# Mutational analysis of a minibinder against a SiaC family protein

The starting design was a 77-residue minibinder modelled against a bacterial SiaC family regulatory phosphoprotein domain-containing protein, which it met mainly through its first helix and the following loop.

Target sequence: MDNLIIEATRSSPAIQFDADRHYLSICGESYPENAAAFYAPVFAWLKAFLAGLNDPATAVQVNLEIRYLNSSSTKVMLNFLDLLEQAAQDGKQIRVHWFYDPDNEAVLECGQDFSEELQALTFKLVEKG

Starting design: SLSPMKYFIPLIRAFPNLDLGNNDPEFVVKFLKKAFKKRGIDIEKLTEEEVRQKLAEHPEIVEDEFAGFADLSDLNQ

Here is the predicted structure of the unmutated complex.
């Protein structure tokens, strides 16, 4: 399947999803005017990628480096993690790194609260620097 | 009281179709606390589990008070 590459803007993150390398990255700030419209292709890609992930030995790395989330983006990100959690419950090997700046307590706390919602998914808070 | 995310996550779990517009999570939580307080229910001192319980017991508060909430983002920025 094709990669998903979306360039960052002031209000929306860079999306770099690489199917062949099993590497997914979201980086930047997220407060798009229409979060559903911005993230629709992201969810479509993720669902197709997970459905085609048939080798249980294949590990997927997901790097989330988001410096700010508005309410709609926070809900979207929780839904994104829910899809990964379901895939992990189904036996797929998925590892999520949530990057945070130590000076950004809001992002650290968001990652801590998200981690409490997850059971099977490997979710690690990674301090930047 | 609990951090804003301890209210926000139960809210979006209980009401997955709620349109939040372009608002900050902190503003959403302040609005939620105010909506309950209008009905005589103080959720500020509750535990996380108690917040979940109140949301389940009173779906009408969120349904009624959050109608049109997404449109408020232009007025609060």
């Amino acid at each position: 399947m094709d990669n998903l590459i979306i360039e960052a803007t002031r209000s929306s993150p860079a999306i770099q999803f690489d199917a062949d390398r099993h590497y997914l990255s979201i980086c930047g700030e997220s407060y798009p005017e229409n979060a559903a419209a911005f993230y629709a292709p992201v969810f479509a890609w993720l669902k197709a990628f997970l459905a085609g992930l048939n080798d249980p030995a294949t590990a997927v790395q997901v790097n989330l480096e988001i410096r700010y989330l508005n309410s709609s983006s926070t809900k979207v990100m929780l839904n994104f993690l829910d899809l990964l959690e379901q895939a992990a419950q189904d036996g797929k090997q998925i590892r999520v790194h949530w990057f945070y700046d130590p000076d950004n307590e809001a992002v650290l706390e968001c990652g801590q609260d998200f981690s409490e919602e997850l059971q099977a998914l490997t979710f690690k808070l990674v301090e930047k620097g | 009281s609990l951090s804003p995310m301890k209210y926000f996550i139960p809210l979006i779990r209980a009401f997955p179709n709620l349109d939040l517009g372009n608002n900050d999570p902190e503003f959403v939580v302040k609005f939620l606390k105010k909506a309950f307080k209008k009905r005589g229910i103080d959720i500020e001192k509750l535990t996380e589990e108690e917040v979940r319980q109140k949301l389940a017991e009173h779906p009408e508060i969120v349904e009624d008070e959050f109608a049109g909430f997404a449109d408020l983002s232009d007025l609060n920025q």

On binder helix 1, M5, F8, I9 and I12 covered a patch that included target T74, L78 and F114. Binder K6 and R13, joined by R52 from helix 3, formed salt bridges along an acidic rim of target D82, D113, E116 and E117. The loop hydrogen-bonded to target Y68, N70, S71, S72 and K75, largely through its backbone.

All structures and binding effects described here were computed, not measured. Mutations always refer to the binder, and each design was built on and compared with the incumbent, the best design up to that point.

## 1. R13Y/D24F

Binder R13 touched target L78 and formed salt bridges with target D82 and E117, while binder D24 hydrogen-bonded to target Y68 and S71. The variant was predicted to bind far less tightly than the incumbent. No reliable binding mode emerged, possibly because aromatic rings could not replace the charged groups.

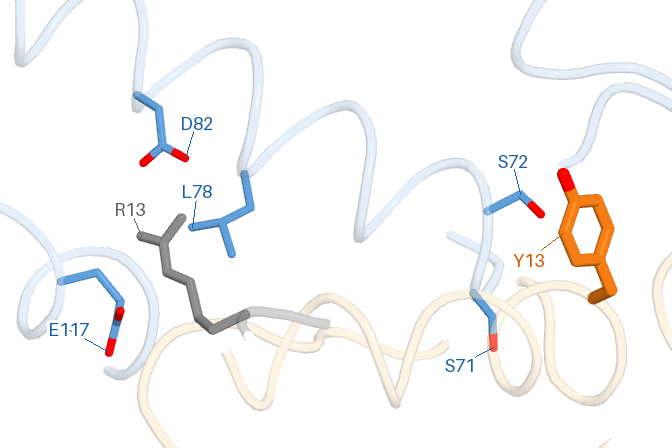
R13Y is overlaid on the earlier pose, with the old side chain gray, the new one orange and target residues including L78, D82 and E117 blue. These views use one predicted model apiece and draw its polar contacts as dashes; the text follows the consensus of the predictions, so the two can differ.

## 2. N17W/D24S

Binder N17 only grazed target K75, whereas binder D24 hydrogen-bonded to target Y68 and S71. The computed result was a loss relative to the incumbent. Tryptophan gained no contact, serine kept neither hydrogen bond, and binder I9 left target F114. Serine may have been too short to reach target Y68, although its effect was not isolated.

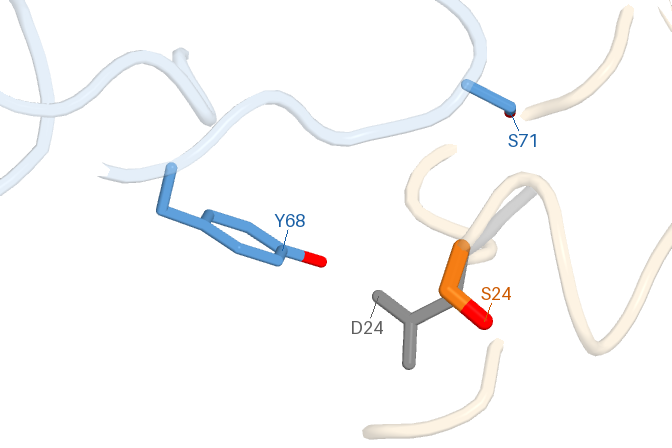
D24S is shown beside target Y68 and S71.

## 3. N17D/N23V

In the binder loop, N17 brushed target K75, and the backbone of N23 hydrogen-bonded to target S71. The predicted binding call was a gain, and N17D/N23V became the incumbent. Valine kept the backbone bonds, and aspartate remained peripheral. New hydrogen bonds joined binder L20 to target S71 and binder N22 to the backbone of target E33, while binder D24 lost its bond to target S71. The loop may have settled more favorably, through either mutation or both.

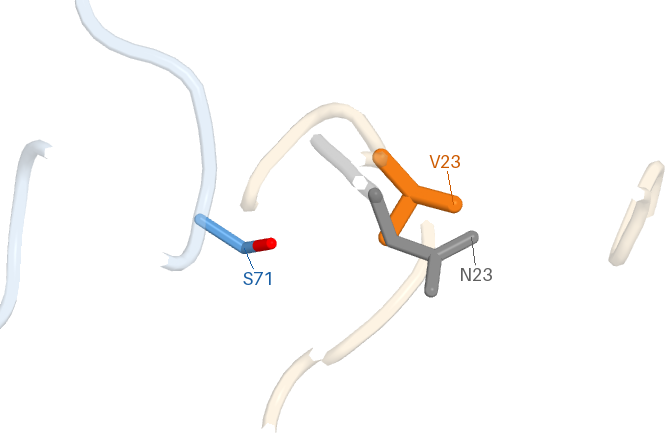
N23V is shown beside target S71.

## 4. L11F/D17N

Binder L11 had no lasting contact with the target, and D17, here returned to asparagine, skimmed target K75. This variant was expected to bind much less tightly than the incumbent. It could not be placed with confidence, which the old contacts did not explain. Phenylalanine may have disturbed the binder's own packing, but the reversion could also have contributed.

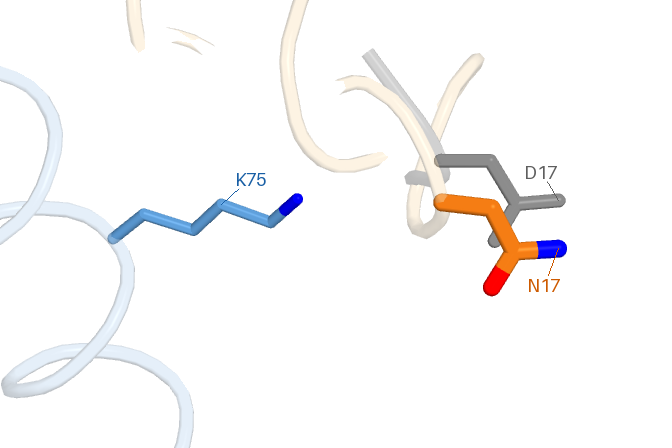
D17N is shown near target K75.

## 5. I9K

Binder I9 nestled among target L78, D113, F114 and E117. The modelled result was a large loss relative to the incumbent, with no dependable complex. Despite the nearby acids, this position probably needed a nonpolar group against the target's leucine and phenylalanine, where burying a charge would be costly.

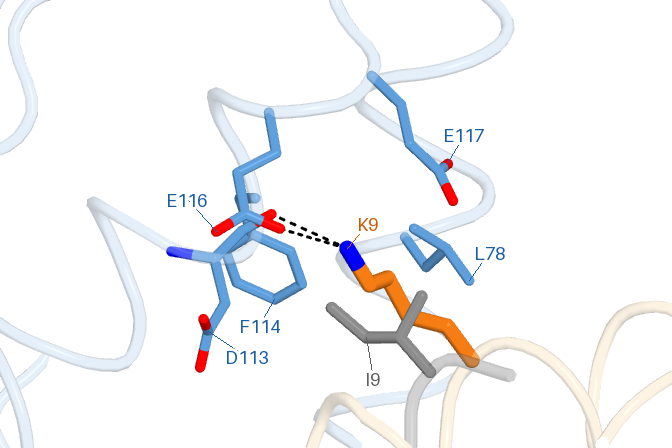
I9K is shown among target L78, D113, F114, E116 and E117.

## 6. G21H

The backbone of binder G21 hydrogen-bonded to target S71. The binding call for G21H was a large predicted loss. Histidine made only glancing contact with target S72, and binder positions 20 and 21 both lost their bonds to target S71. Glycine permits backbone angles that other residues resist, and the loop may have depended on that freedom.

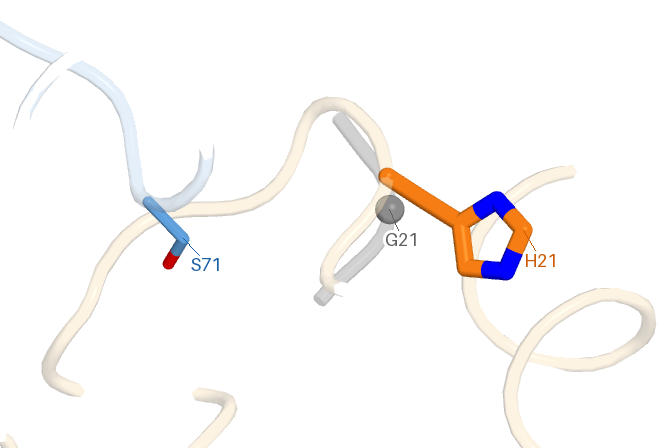
G21H is shown beside target S71.

## 7. R13K/V28L

Binder R13 engaged target L78, D82 and E117, while V28 on binder helix 2 scarcely reached target S71. The variant was predicted to bind far more weakly than the incumbent. Lysine kept only the salt bridge to target E117, and leucine stayed marginal. The loop bonds gained in design 3 also disappeared, as did the contact between binder I9 and target F114. Arginine's broad guanidinium group probably spanned the two acids better than lysine's amine could.

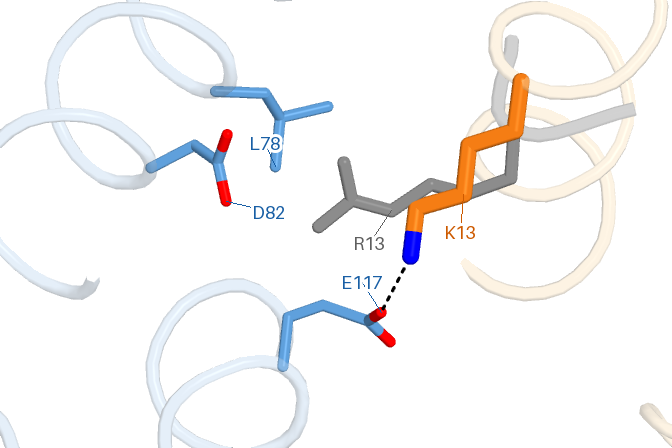
R13K is shown with target L78, D82 and E117.

## 8. L20F/D24N

Binder L20 lay against target S71 and K75, with a backbone bond to the serine, and binder D24 hydrogen-bonded to target Y68. The computed result was a large loss against the incumbent. Both new residues still touched those partners, but both hydrogen bonds were gone, along with one from binder S3 to target D113. New contacts, including a backbone bond from binder N24 to target S71, apparently did not compensate.

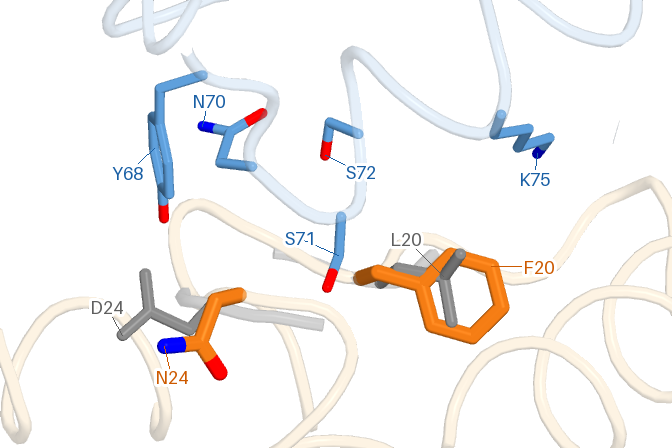
L20F/D24N is shown with target Y68, N70, S71, S72 and K75.

## 9. P16E/G21N

Binder P16 and G21 made backbone hydrogen bonds to target K75 and S71, respectively. The predicted call was a large loss, and the binder's placement became uncertain. Replacing both a rigid proline and a flexible glycine may have changed the loop shape that presented those bonds.

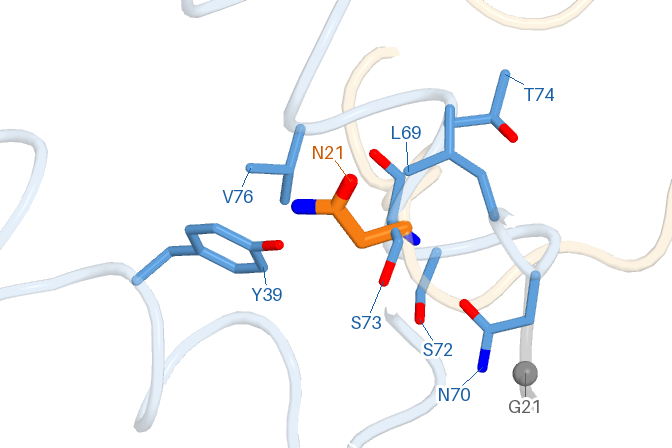
G21N is overlaid on the earlier pose near target L69, N70, S72, S73 and T74.

## 10. L18E/G21K

The binder backbone bonded to target K75 at L18 and to target S71 at G21. The variant was expected to bind much less tightly than the incumbent. No convincing arrangement was found. Losing glycine had already been costly in design 6, and exchanging leucine for a charged residue may have unsettled the loop further.

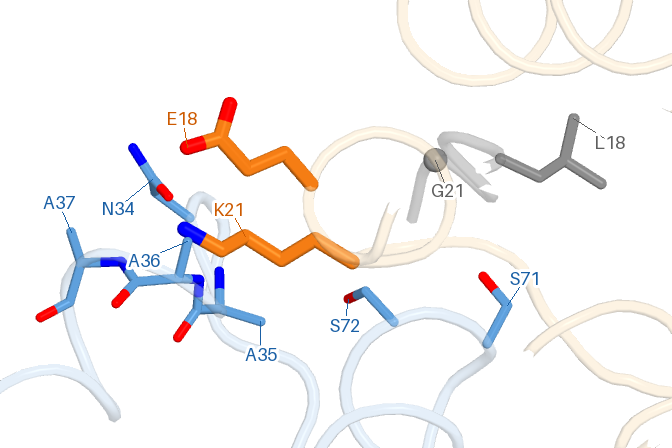
L18E/G21K is overlaid on the earlier pose near target N34 to A37, S71 and S72.

## 11. S3K/R13A

Binder S3 hydrogen-bonded to target D113, and binder R13 reached across target L78 to target D82 and E117. The modelled result was a large loss relative to the incumbent, without a well-defined complex. Alanine cannot form salt bridges, which offered a likely explanation, although the share due to S3K was unknown.

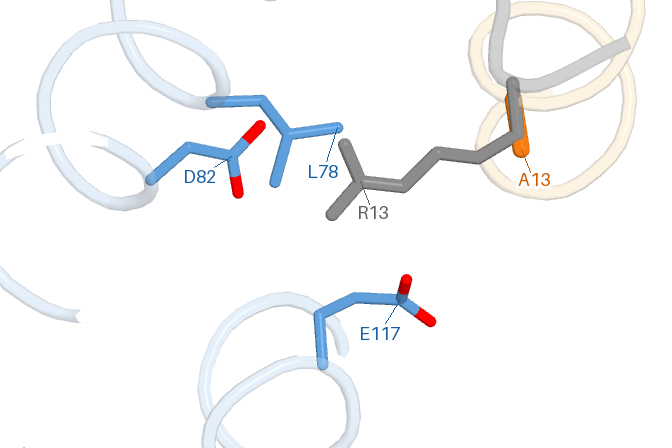
R13A is overlaid on the earlier pose with target L78, D82 and E117.

## 12. P25I

P25, at the start of binder helix 2, rested against target N70 and S71. The binding call was a predicted gain, and P25I was carried forward. Isoleucine contacted target S71 and T74, suggesting that a larger nonpolar side chain covered this edge better. Shifts elsewhere may also have mattered: binder M5 reached target F114 and binder N22 leaned on target E33, while binder S3 and I9 released target D113 and F114, respectively.

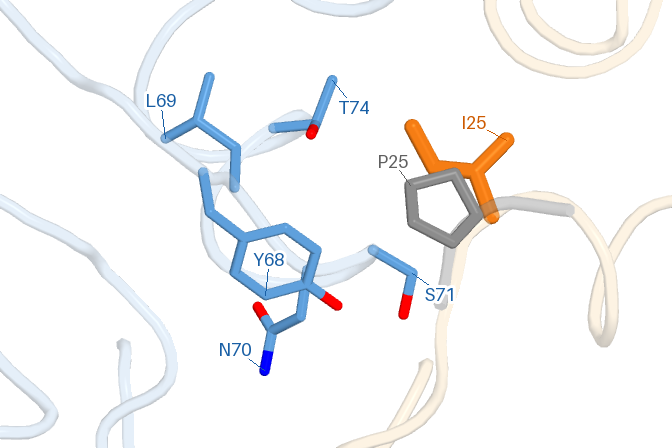
P25I is shown with target Y68, L69, N70, S71 and T74.

## 13. F8M/E65D

Binder F8 lay against target S71 and T74, whereas E65 on binder helix 4 made no persistent target contact. The variant was predicted to bind more tightly than the incumbent and replaced it. Methionine touched only target S71, and aspartate stayed off the interface. Binder I12 now met target T74, which binder I25 had left, and binder S3 and I9 regained target D113 and F114. The flexible methionine may have let helix 1 seat better, but an indirect effect of E65D could not be excluded.

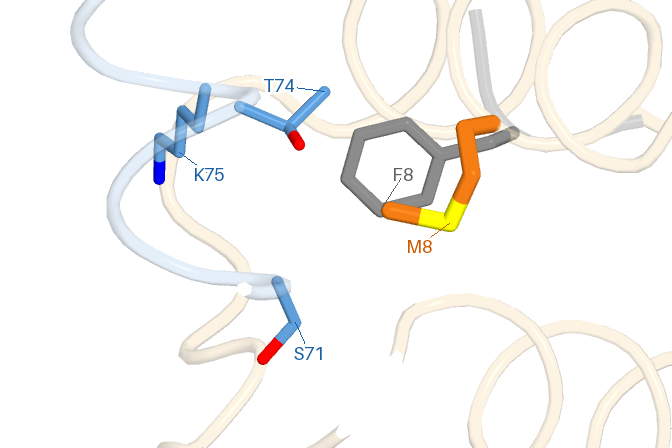
F8M is shown with target S71, T74 and K75.

## 14. S3T/I9L

Binder S3 hydrogen-bonded to target D113, and binder I9 sat among target L78, D113, F114 and E117. The computed result was approximate parity with the incumbent, which was retained. Both replacements kept these contacts, although the backbone bond between binder G21 and target S72 was lost. Preserving a hydroxyl at one position and aliphatic bulk at the other appeared sufficient.

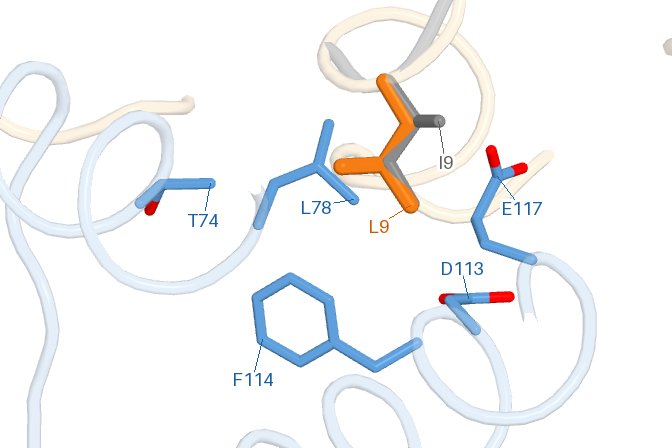
I9L is shown among target T74, L78, D113, F114 and E117.

## 15. R13K/V28Y

Binder R13 still contacted target L78, D82 and E117, and binder V28 lay at the fringe of target S71. The predicted binding call was a large loss. Lysine again held only target E117, tyrosine added no firm contact, and binder G21 lost its bond to target S72. The resemblance to design 7 pointed toward R13K, although both designs also enlarged position 28.

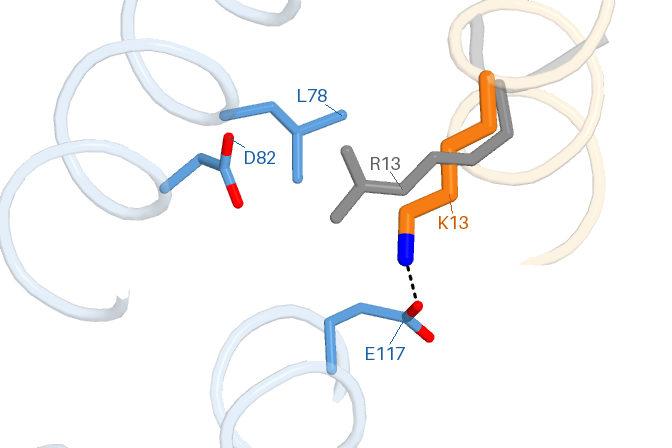
R13K is shown beside target L78, D82 and E117.

## 16. M5I/P16E

Binder M5 stretched across target T74, C110, D113 and F114, and the backbone of binder P16 bonded to target K75. The variant was expected to bind far less tightly than the incumbent. No trustworthy binding mode remained. Branched isoleucine may have fitted the methionine site poorly, or the loop may have needed its proline.

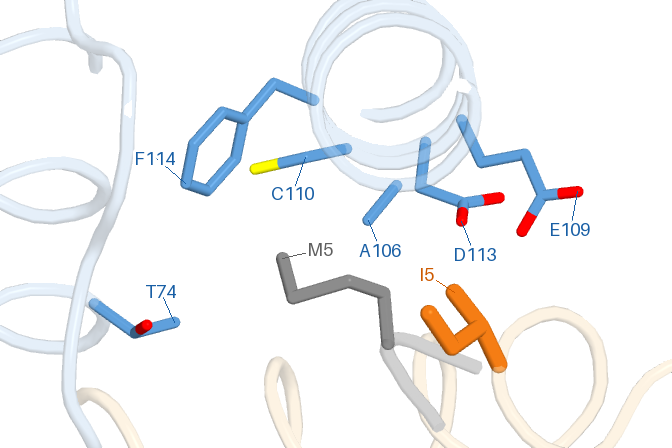
M5I is overlaid on the earlier pose near target T74, C110, D113 and F114.

## 17. V23L

Binder V23 held target S71 through backbone hydrogen bonds. The modelled result was a loss relative to the incumbent. Leucine kept those bonds, but binder G21 and N22 lost theirs to target S72, and binder I9 slipped off target F114. Valine, which branches close to the backbone, may have been better at holding the neighboring loop residues in place.

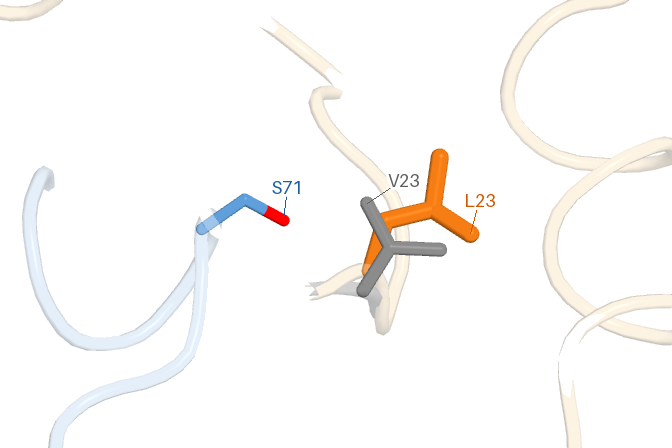
V23L is shown beside target S71.

## 18. I12E/L18W

Binder I12 covered target T74, K75 and L78, and binder L18 made a backbone bond to target K75. The binding call was a large predicted loss, with no reliable placement. Glutamate probably suited the largely nonpolar contact poorly despite the nearby lysine, and tryptophan may have crowded the loop.

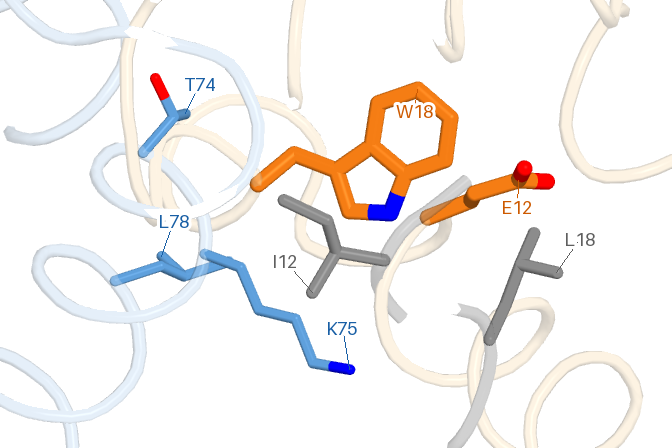
I12E/L18W is overlaid on the earlier pose with target T74, K75 and L78.

## 19. I9H/R13M

Binder I9 touched target L78, D113, F114 and E117, next to the salt bridges from binder R13 to target D82 and E117. The variant was predicted to bind much more weakly than the incumbent. Its position on the target was unresolved, plausibly because histidine brought polarity to a nonpolar site while methionine removed a complementary charge.

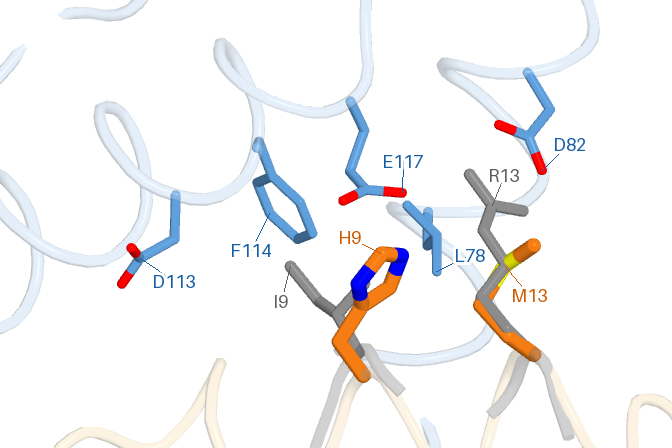
I9H/R13M is overlaid on the earlier pose with target L78, D82, D113, F114 and E117.

## Final design and target preferences

Design 13 was the best overall. It carried F8M/N17D/N23V/P25I/E65D, had a confidently modelled interface and was predicted to bind far better than the starting design.

Final sequence: SLSPMKYMIPLIRAFPDLDLGNVDIEFVVKFLKKAFKKRGIDIEKLTEEEVRQKLAEHPEIVEDDFAGFADLSDLNQ

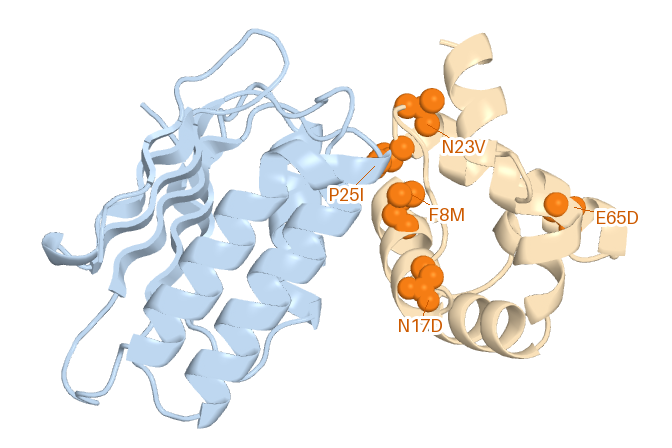
The final complex is shown with the target pale blue, the binder pale orange and the side chains that differ from the start as orange spheres.

The predictions favored a nonpolar helix face, with binder M5, I9 and I12 over target T74, L78, C110 and F114. Leucine was tolerated at position 9, and methionine was favored at position 8 when paired with E65D. Around this face, binder R13 bridged target D82 and E117, and serine or threonine at binder position 3 bonded to target D113. Binder K6 and R52 supplied further salt bridges but were never varied.

Along target Y68, S71, S72 and K75, the predictions favored a loop shaped for hydrogen bonding, mostly through its backbone. The preferred binder combination was P16, L18, L20, G21, V23 and D24, followed by isoleucine at position 25.

The clearest changes to avoid, each tested alone, were lysine at binder position 9, histidine at 21 and, less severely, leucine at 23. Paired mutations also argued against replacing R13, even with lysine, placing an acid at position 12, or adding aromatic bulk to the loop. Overall, the models favored aliphatic side chains at the center, positive charge at the acidic rim and a loop backbone held close to target S71 and S72.